# Reading the interface between a minibinder and a YbaK-family protein

The target is a YbaK/aminoacyl-tRNA synthetase-associated domain-containing protein from Pseudomonadota, possibly just one domain of it.

Target sequence: MSLETVVAVLKEKASDIEIVDIGRNHTTAIISELWRLQPAQVAKTLLLQTRNGWVVVVTCGDSRLDNRKLKDQFGGRARVAAAPEAEALTGHPVGGICPLGLRDPLPVYLDIGLRRFNEVVPGAGSTTHAFRIAPARLCIISEGRWVDICGSIPA

Starting 89-residue minibinder: NKFLKRLKRIIDKLEKIIKVLQKGHKEVVRELREREKEGIDENDEETKELKKLKKMFEKLIKKWANIDNKMFQLYWKYKKLLKKLKKKQ

In silico complex, binder last:
Amino acid sequence: MSLETVVAVLKEKASDIEIVDIGRNHTTAIISELWRLQPAQVAKTLLLQTRNGWVVVVTCGDSRLDNRKLKDQFGGRARVAAAPEAEALTGHPVGGICPLGLRDPLPVYLDIGLRRFNEVVPGAGSTTHAFRIAPARLCIISEGRWVDICGSIPA
Amino acid sequence: NKFLKRLKRIIDKLEKIIKVLQKGHKEVVRELREREKEGIDENDEETKELKKLKKMFEKLIKKWANIDNKMFQLYWKYKKLLKKLKKKQ
């Protein structure tokens, strides 16, 4: 269901990108080893409750949200949705939440830390599938915006 | 810093180029899907040309996105270095 929706978006907007069936629930370790990527390149997608509604944020896998930067960006406190809440709002399984193919349109923000990499692996709407995509391309096809919302991360 | 501002403007232009290429790719993909729905033979010469054009867009998008990423990495690194040098003064 959510996987088919993500596949449909990719087929329309980036049909050259292949979604790969890993054959099992993937982890950061499995994905980074499969494609020789850094763990940070395995992106995570979070849902945040802000004063103006729900938003989707995509960050590097090893990044942590910075509360002050969140306040600056969203004008108030922001709460990360719990796993069942995120699944209900997106229609995507936890561990596979994708900024593409969301059940309802939500604003999408991508943390600038993603731009360190030539490719990142966001959620695919599935816990058993994955795809690689350039950060700039993900931003464009998700109709997202670049933001600076994560804290400093030790190299 | 005037150089940092210039780099940022270049990056903005790169992103606009990628958007134009992505729009072109989307239009070619749409046309191919319409031809499939109409039952046009896969060996049709115009369909083959559209498939070639689709691949050209894909290759260009990948190249320009890589350049955009590298330019952003340069911008970010230079910005951090300048802040570090100013603090030591």
């Amino acid at each position: 269901m959510s996987l088919e929706t993500v596949v449909a978006v990719l087929k329309e907007k980036a049909s050259d990108i292949e979604i790969v069936d890993i054959g099992r629930n993937h982890t950061t370790a499995i994905i980074s080893e499969l494609w020789r990527l850094q763990p940070a390149q395995v992106a995570k997608t979070l849902l945040l409750q802000t004063r103006n509604g729900w938003v989707v944020v995509v960050t590097c896998g090893d990044s942590r949200l910075d509360n002050r930067k969140l306040k600056d960006q969203f004008g108030g406190r922001a709460r990360v949705a719990a796993a069942p809440e995120a699944e209900a709002l997106t229609g995507h399984p936890v561990g596979g939440i994708c900024p593409l193919g969301l059940r309802d349109p939500l604003p999408v923000y991508l943390d600038i830390g993603l731009r360190r990499f030539n490719e990142v692996v966001p959620g695919a709407g599935s816990t058993t599938h994955a795809f690689r995509i350039a950060p700039a391309r993900l931003c464009i096809i998700s109709e997202g915006r670049w933001v600076d919302i994560c804290g400093s991360i030790p190299a | 810093n005037k150089f940092l501002k210039r780099l940022k403007r270049i990056i903005d232009k790169l992103e606009k180029i990628i958007k134009v290429l992505q729009k072109g790719h989307k239009e070619v993909v749409r046309e191919l899907r319409e031809r499939e729905k109409e039952g046009i033979d896969e060996n049709d010469e115009e369909t083959k040309e559209l498939k070639k054009l689709k691949k050209m867009f894909e290759k260009l998008i990948k190249k320009w996105a890589n350049i955009d990423n590298k330019m952003f990495q340069l911008y970010w690194k230079y910005k951090k270095l300048l802040k570090k040098l100013k603090k030591k003064q």

The binder presents two helices to the site. Helix 1 lies against the target's Glu12 to Ala14, Arg137, Ile140 and Ile141, and also reaches Arg115. Helix 2 runs from the target's Ser15 and Asp16 past Arg137 to Ile112 and the stretch from Arg115 to Asn118.

All structures and binding effects here come from computation, not measurement. Each step mutates the best design so far and is compared with it.

## The target's Asp16 loop and Ile112 patch

Step 1. Is Q22M+E58I+F72W worse at binding than the starting design?

Prediction: No, it is about equivalent, and the starting design stays. The binder's Gln22 hydrogen-bonds to the target's Arg137 and Lys13 backbone. Met22 gives up those bonds and an Ile141 contact, packing on Arg137 and Ile140. On the binder's helix 2, Ile58 removes a negative charge beside the target's Asp16, and Trp72 keeps the partners of Phe72. Binder His25 and Gln73 each gain a hydrogen bond, with no net benefit apparent.

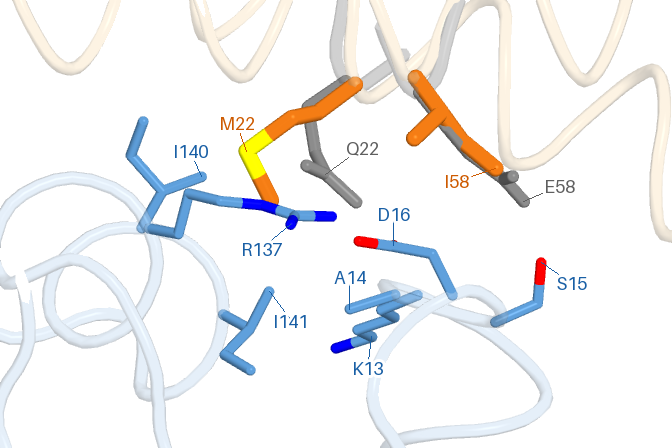
Q22M and E58I near the target's Lys13, Asp16, Arg137 and Ile140, with old side chains gray, new ones orange and target residues blue. Dashes in these pictures mark polar contacts in a single prediction; the text goes by what most predictions agree on, which may be fewer bonds.

Step 2. What is F72W alone likely to do to binding?

Prediction: Likely diminish it, so it is dropped. Both rings pack on the target's Ile112 and Arg115, so the contacts do not explain the loss. The larger ring may fit less well, a cost that the other mutations in step 1 perhaps offset.

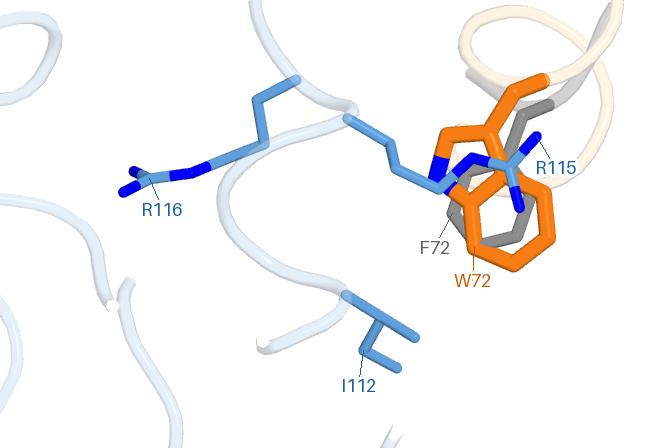
F72W beside the target's Ile112, Arg115 and Arg116.

Step 3. Does E58D help or harm binding?

Prediction: It harms it severely and is rejected. The binder's Glu58 sits close to the target's Asp16, which is also negative. Aspartate keeps that charge on a shorter arm, perhaps less able to turn away. No reliable bound arrangement emerges to test this idea.

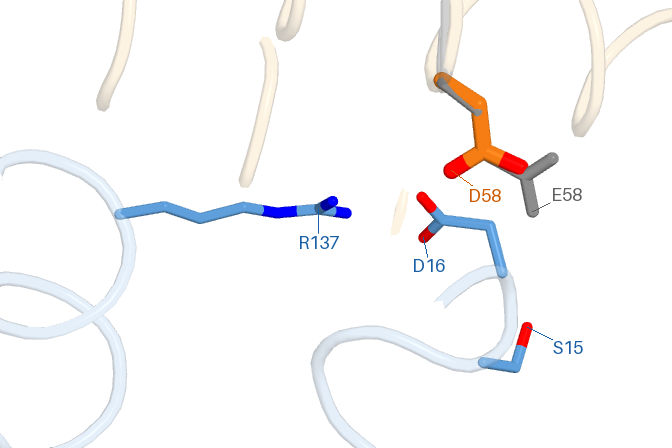
E58D, overlaid on the earlier pose, near the target's Ser15, Asp16 and Arg137.

## Around the target's Arg115 and Arg137

Step 4. What happens to binding with E15Y+Q22R+F72N?

Prediction: Decline, and the variant is set aside. The binder loses Glu15's salt bridge to the target's Arg115 and docks differently. Its Tyr15 now meets the target's Gln49, Asn72 hydrogen-bonds to the Gly53 backbone, and Arg22 pairs with Glu85 while crowding the positive Arg79. Changing three contacts at once may have weakened the original pose.

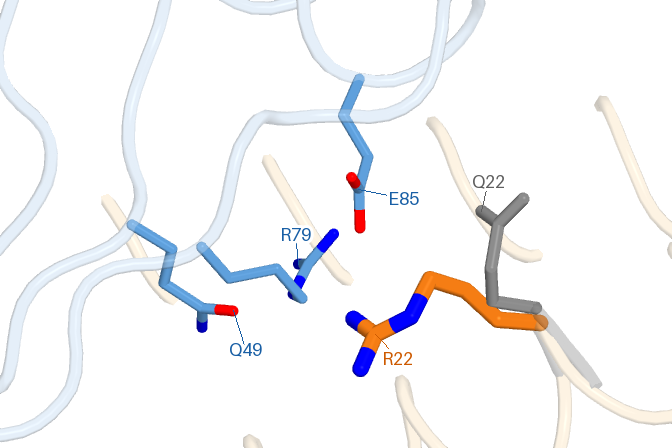
Q22R near the target's Gln49, Arg79 and Glu85, with the old binder overlaid on the new pose.

Step 5. If the budget covers only variants that improve binding, does E15L+E58Q+A65G qualify?

Prediction: It doesn't; binding falls sharply, and the binder cannot be placed with confidence. Leu15 cannot form a salt bridge with the target's Arg115, and Gln58 neutralizes the charge near Asp16. Glycine, replacing an alanine that grazes the target's Ala134, may loosen helix 2. The blame cannot be divided among them.

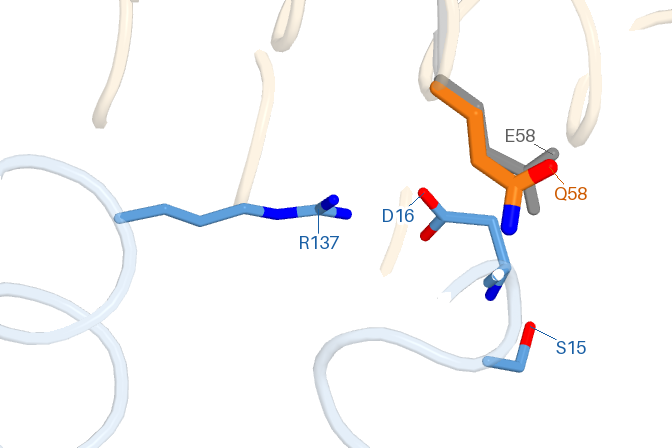
E58Q, overlaid on the earlier pose, beside the target's Ser15, Asp16 and Arg137.

Step 6. Is K19I+E58T+I61W a weaker binder than the best design so far?

Prediction: No, it is comparable, and the starting design remains. The binder's Ile19 touches the target's Ile140 as lysine did, and Thr58 meets Asp16 without a like charge. Trp61 keeps the target's Arg137 and also reaches Ala14 and Ile141, while binder His25 gains hydrogen bonds to Ser15. More contact need not mean tighter predicted binding.

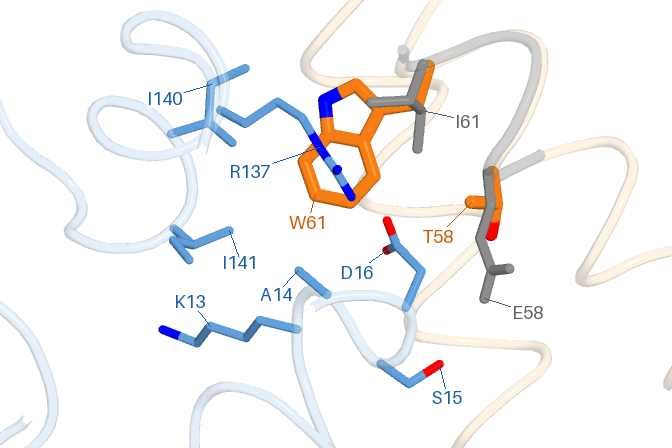
I61W and E58T near the target's Ala14, Asp16, Arg137 and Ile141.

## The target's Arg115 to Asn118 stretch

Step 7. What is Q22R+D68E+N69M likely to do to binding?

Prediction: Likely diminish it greatly, so it is discarded. No dependable pose remains, and any explanation is inference. The binder's Arg22 would bring positive charge near the target's Arg137, and Glu68 lengthens a salt-bridge partner of Arg115. Met69's side chain cannot reproduce Asn69's hydrogen bonds to the target's Phe117 and Asn118 backbone.

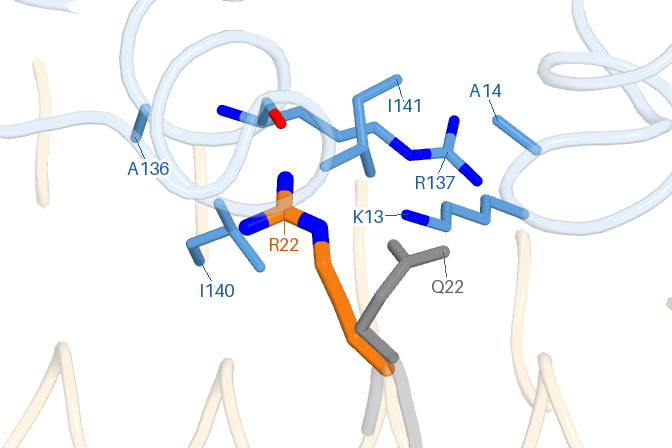
Q22R, overlaid on the earlier pose, near the target's Lys13, Arg137, Ile140 and Ile141.

Step 8. Plainly put, does R9K+N69Q+Q73G help or harm?

Prediction: It harms binding and is not kept. Binder position 9 has no lasting target contact either way. The longer Gln69 bonds to the target's Arg116 backbone instead of Phe117 and Asn118. Gly73 loses glutamine's bond and packing with Arg116, and binder Gln22 releases the Lys13 backbone. Fewer backbone bonds may account for the loss.

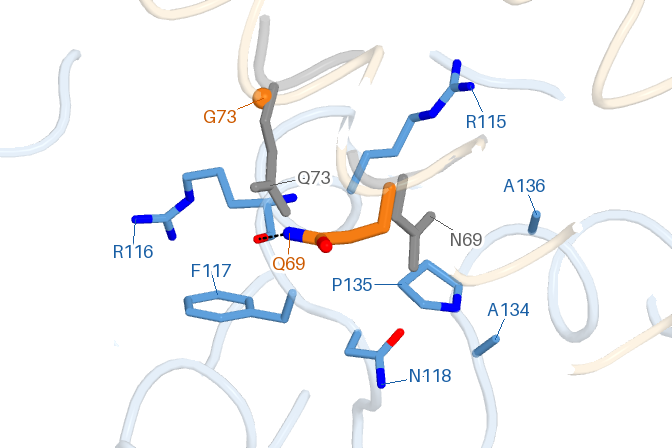
N69Q and Q73G along the target's Arg115 to Asn118.

Step 9. Which word describes the effect of Q22M+E34K+N69T on binding?

Prediction: Improvement, and a large one. This becomes the best design so far. The binder's Met22 again trades hydrogen bonds for packing on the target's Arg137 and Ile140, while position 34 stays out of steady contact. Thr69 keeps the bond to the target's Phe117 backbone and packs on Phe117 and Asn118. Binder His25 now touches the target's Asp16, and Glu58's charge no longer crowds it.

Compact, helix-compatible threonine may suit this loop, but no mutation can take sole credit. Met22 also appeared in step 1, without a net gain.

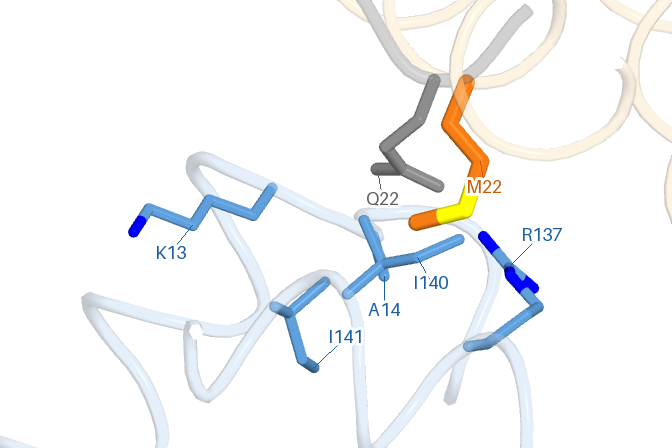
Q22M beside the target's Lys13, Arg137, Ile140 and Ile141.

Step 10. With funds only for better binding, does D68H make the cut?

Prediction: It does; binding goes up, and His68 is carried forward. The binder's Asp68 formed a salt bridge with the target's Arg115. Histidine hydrogen-bonds to that arginine and also packs on Ala136, while binder Thr69 gains a bond to Asn118. A polar ring that both bonds and packs seems to suit this spot better than a small acid.

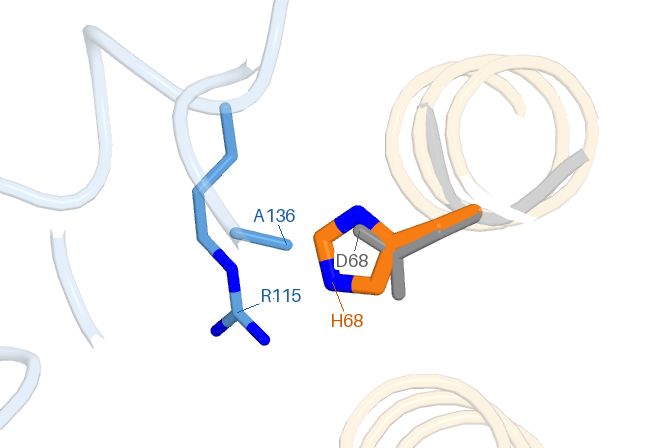
D68H beside the target's Arg115 and Ala136.

## Along the binder's two helices

Step 11. Is K26P worse at binding than the best design so far?

Prediction: No, it is roughly equivalent, and Lys26 stays. Proline gives up the salt bridge to the target's Glu12 and touches Lys13 instead. Binder Met22 gains the target's Ile141, while His25 loses Asp16 and Thr69 loses its Asn118 bond. The salt bridge appears dispensable, though proline generally strains a helix.

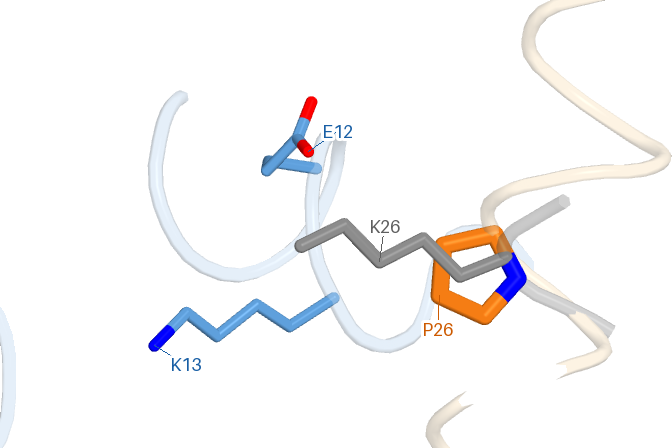
K26P beside the target's Glu12 and Lys13.

Step 12. What is A65F+N66T+F72E likely to do to binding?

Prediction: Likely diminish it drastically, so it is rejected. No trustworthy complex emerges. The binder's Ala65 and Asn66 only brush the target's Ala134 and Asn118, and a bulky Phe65 may not fit. Glu72 replaces a ring packed on the target's Ile112, Arg115 and Arg116 with a charge, probably a poor match for isoleucine.

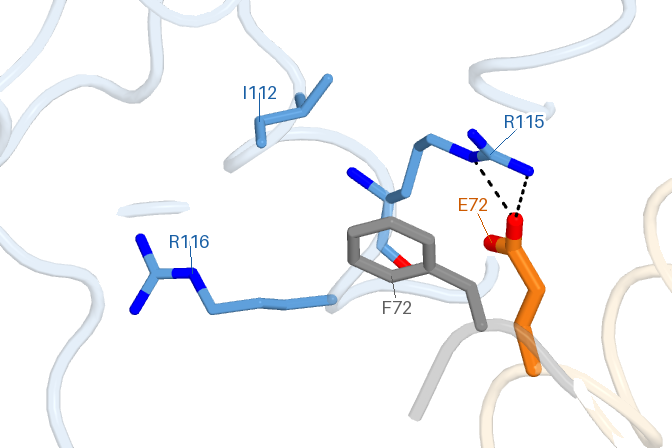
F72E near the target's Ile112, Arg115 and Arg116.

Step 13. Does K19R help or harm?

Prediction: Neither, really, and Lys19 stays. Both binder side chains pack on the target's Ile140, presumably through their carbon stems, so the charged tip seems to matter little.

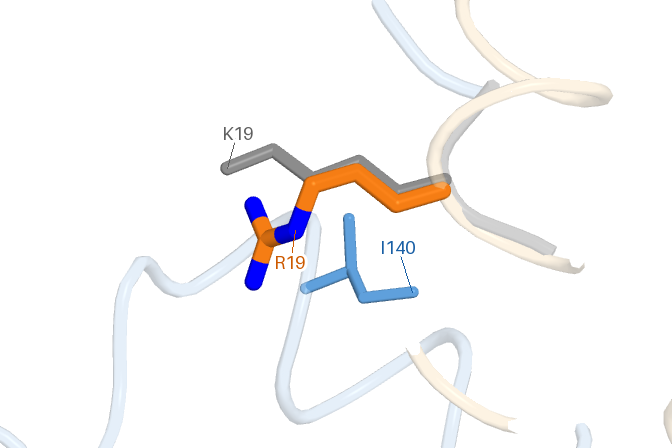
K19R beside the target's Ile140.

Step 14. What does E15F+G24K+N66A bring to binding?

Prediction: Improvement, and all three mutations are kept. By now the binder's Glu15 pairs with the target's Arg115, packs on Ala136 and Trp146, and hydrogen-bonds to Trp146. Phe15 exchanges the polar bonds for packing across Ala136, Cys139, Ile140 and Trp146, a largely nonpolar patch. Binder Lys24 makes no steady contact and Ala66 only grazes the target's Asn118, though both may stabilize their helices.

Binder Lys26 loses its salt bridge, His25 and His68 each lose a packing contact, and Glu58's charge again approaches the target's Asp16. Phe15 plausibly outweighs these costs, but it is not tested alone.

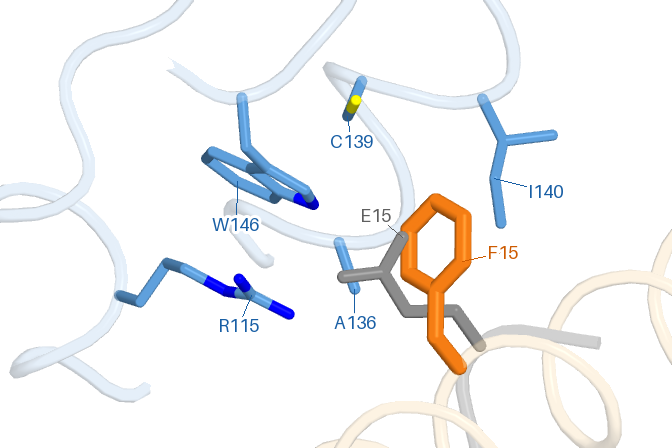
E15F among the target's Arg115, Ala136, Cys139, Ile140 and Trp146.

Step 15. Does K83S qualify for a budget reserved for improved binding?

Prediction: It doesn't; binding is essentially flat, and Lys83 stays. This lysine, late in the binder's helix 2, hardly reaches the target's Ser152, so serine has little contact to lose.

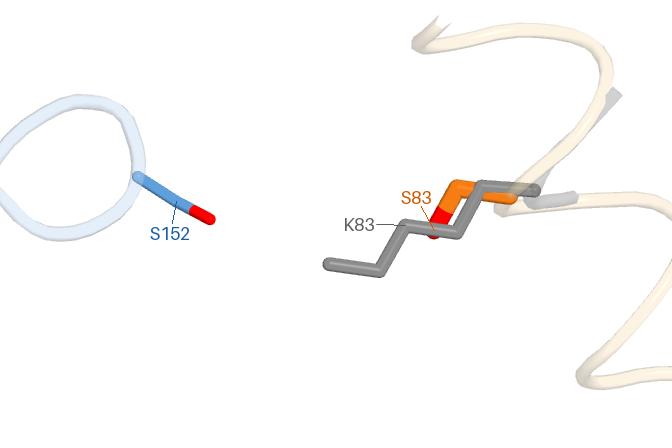
K83S near the target's Ser152.

## The assembled interface

The best design overall comes from step 14 and carries E15F+Q22M+G24K+E34K+N66A+D68H+N69T. It is predicted to bind far better than the starting design, with a confidently modelled interface.

Final sequence: NKFLKRLKRIIDKLFKIIKVLMKKHKEVVRELRKREKEGIDENDEETKELKKLKKMFEKLIKKWAAIHTKMFQLYWKYKKLLKKLKKKQ

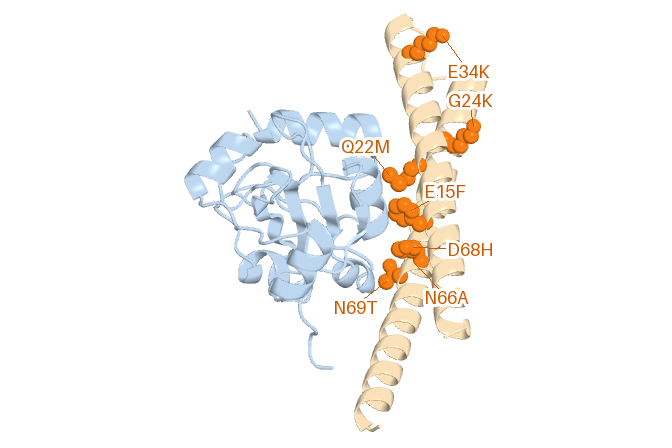
The whole final complex, with the target pale blue, the binder pale orange and side chains that differ from the start as orange spheres.

## What this target wants from a binder

On the binder's helix 1, the predictions favor nonpolar packing around the target's Ile140. Phe15 covers the patch reaching to Trp146, supported by Ile18, the stem of Lys19 and Met22, which shares Arg137 with Ile61 of helix 2. Farther along, binder Arg30 pairs with the target's Glu12, and Arg33 bonds to the Lys11 backbone.

On helix 2, they favor a polar ring at 68 for the target's Arg115, and hydrogen-bonding side chains at 69 and 73, threonine and glutamine, for the Phe117 and Arg116 backbone. Aromatic Phe72 and Trp76 cover the target's Ile112. Of the adopted mutations, only D68H shows its predicted benefit in isolation.

The clearest choices to avoid are Asp58 and Trp72, each predicted to weaken binding by itself. Arg22, polar residues at 72, longer side chains at 69 and glycine in helix 2 also deserve caution, although they appear only in combinations that fare worse.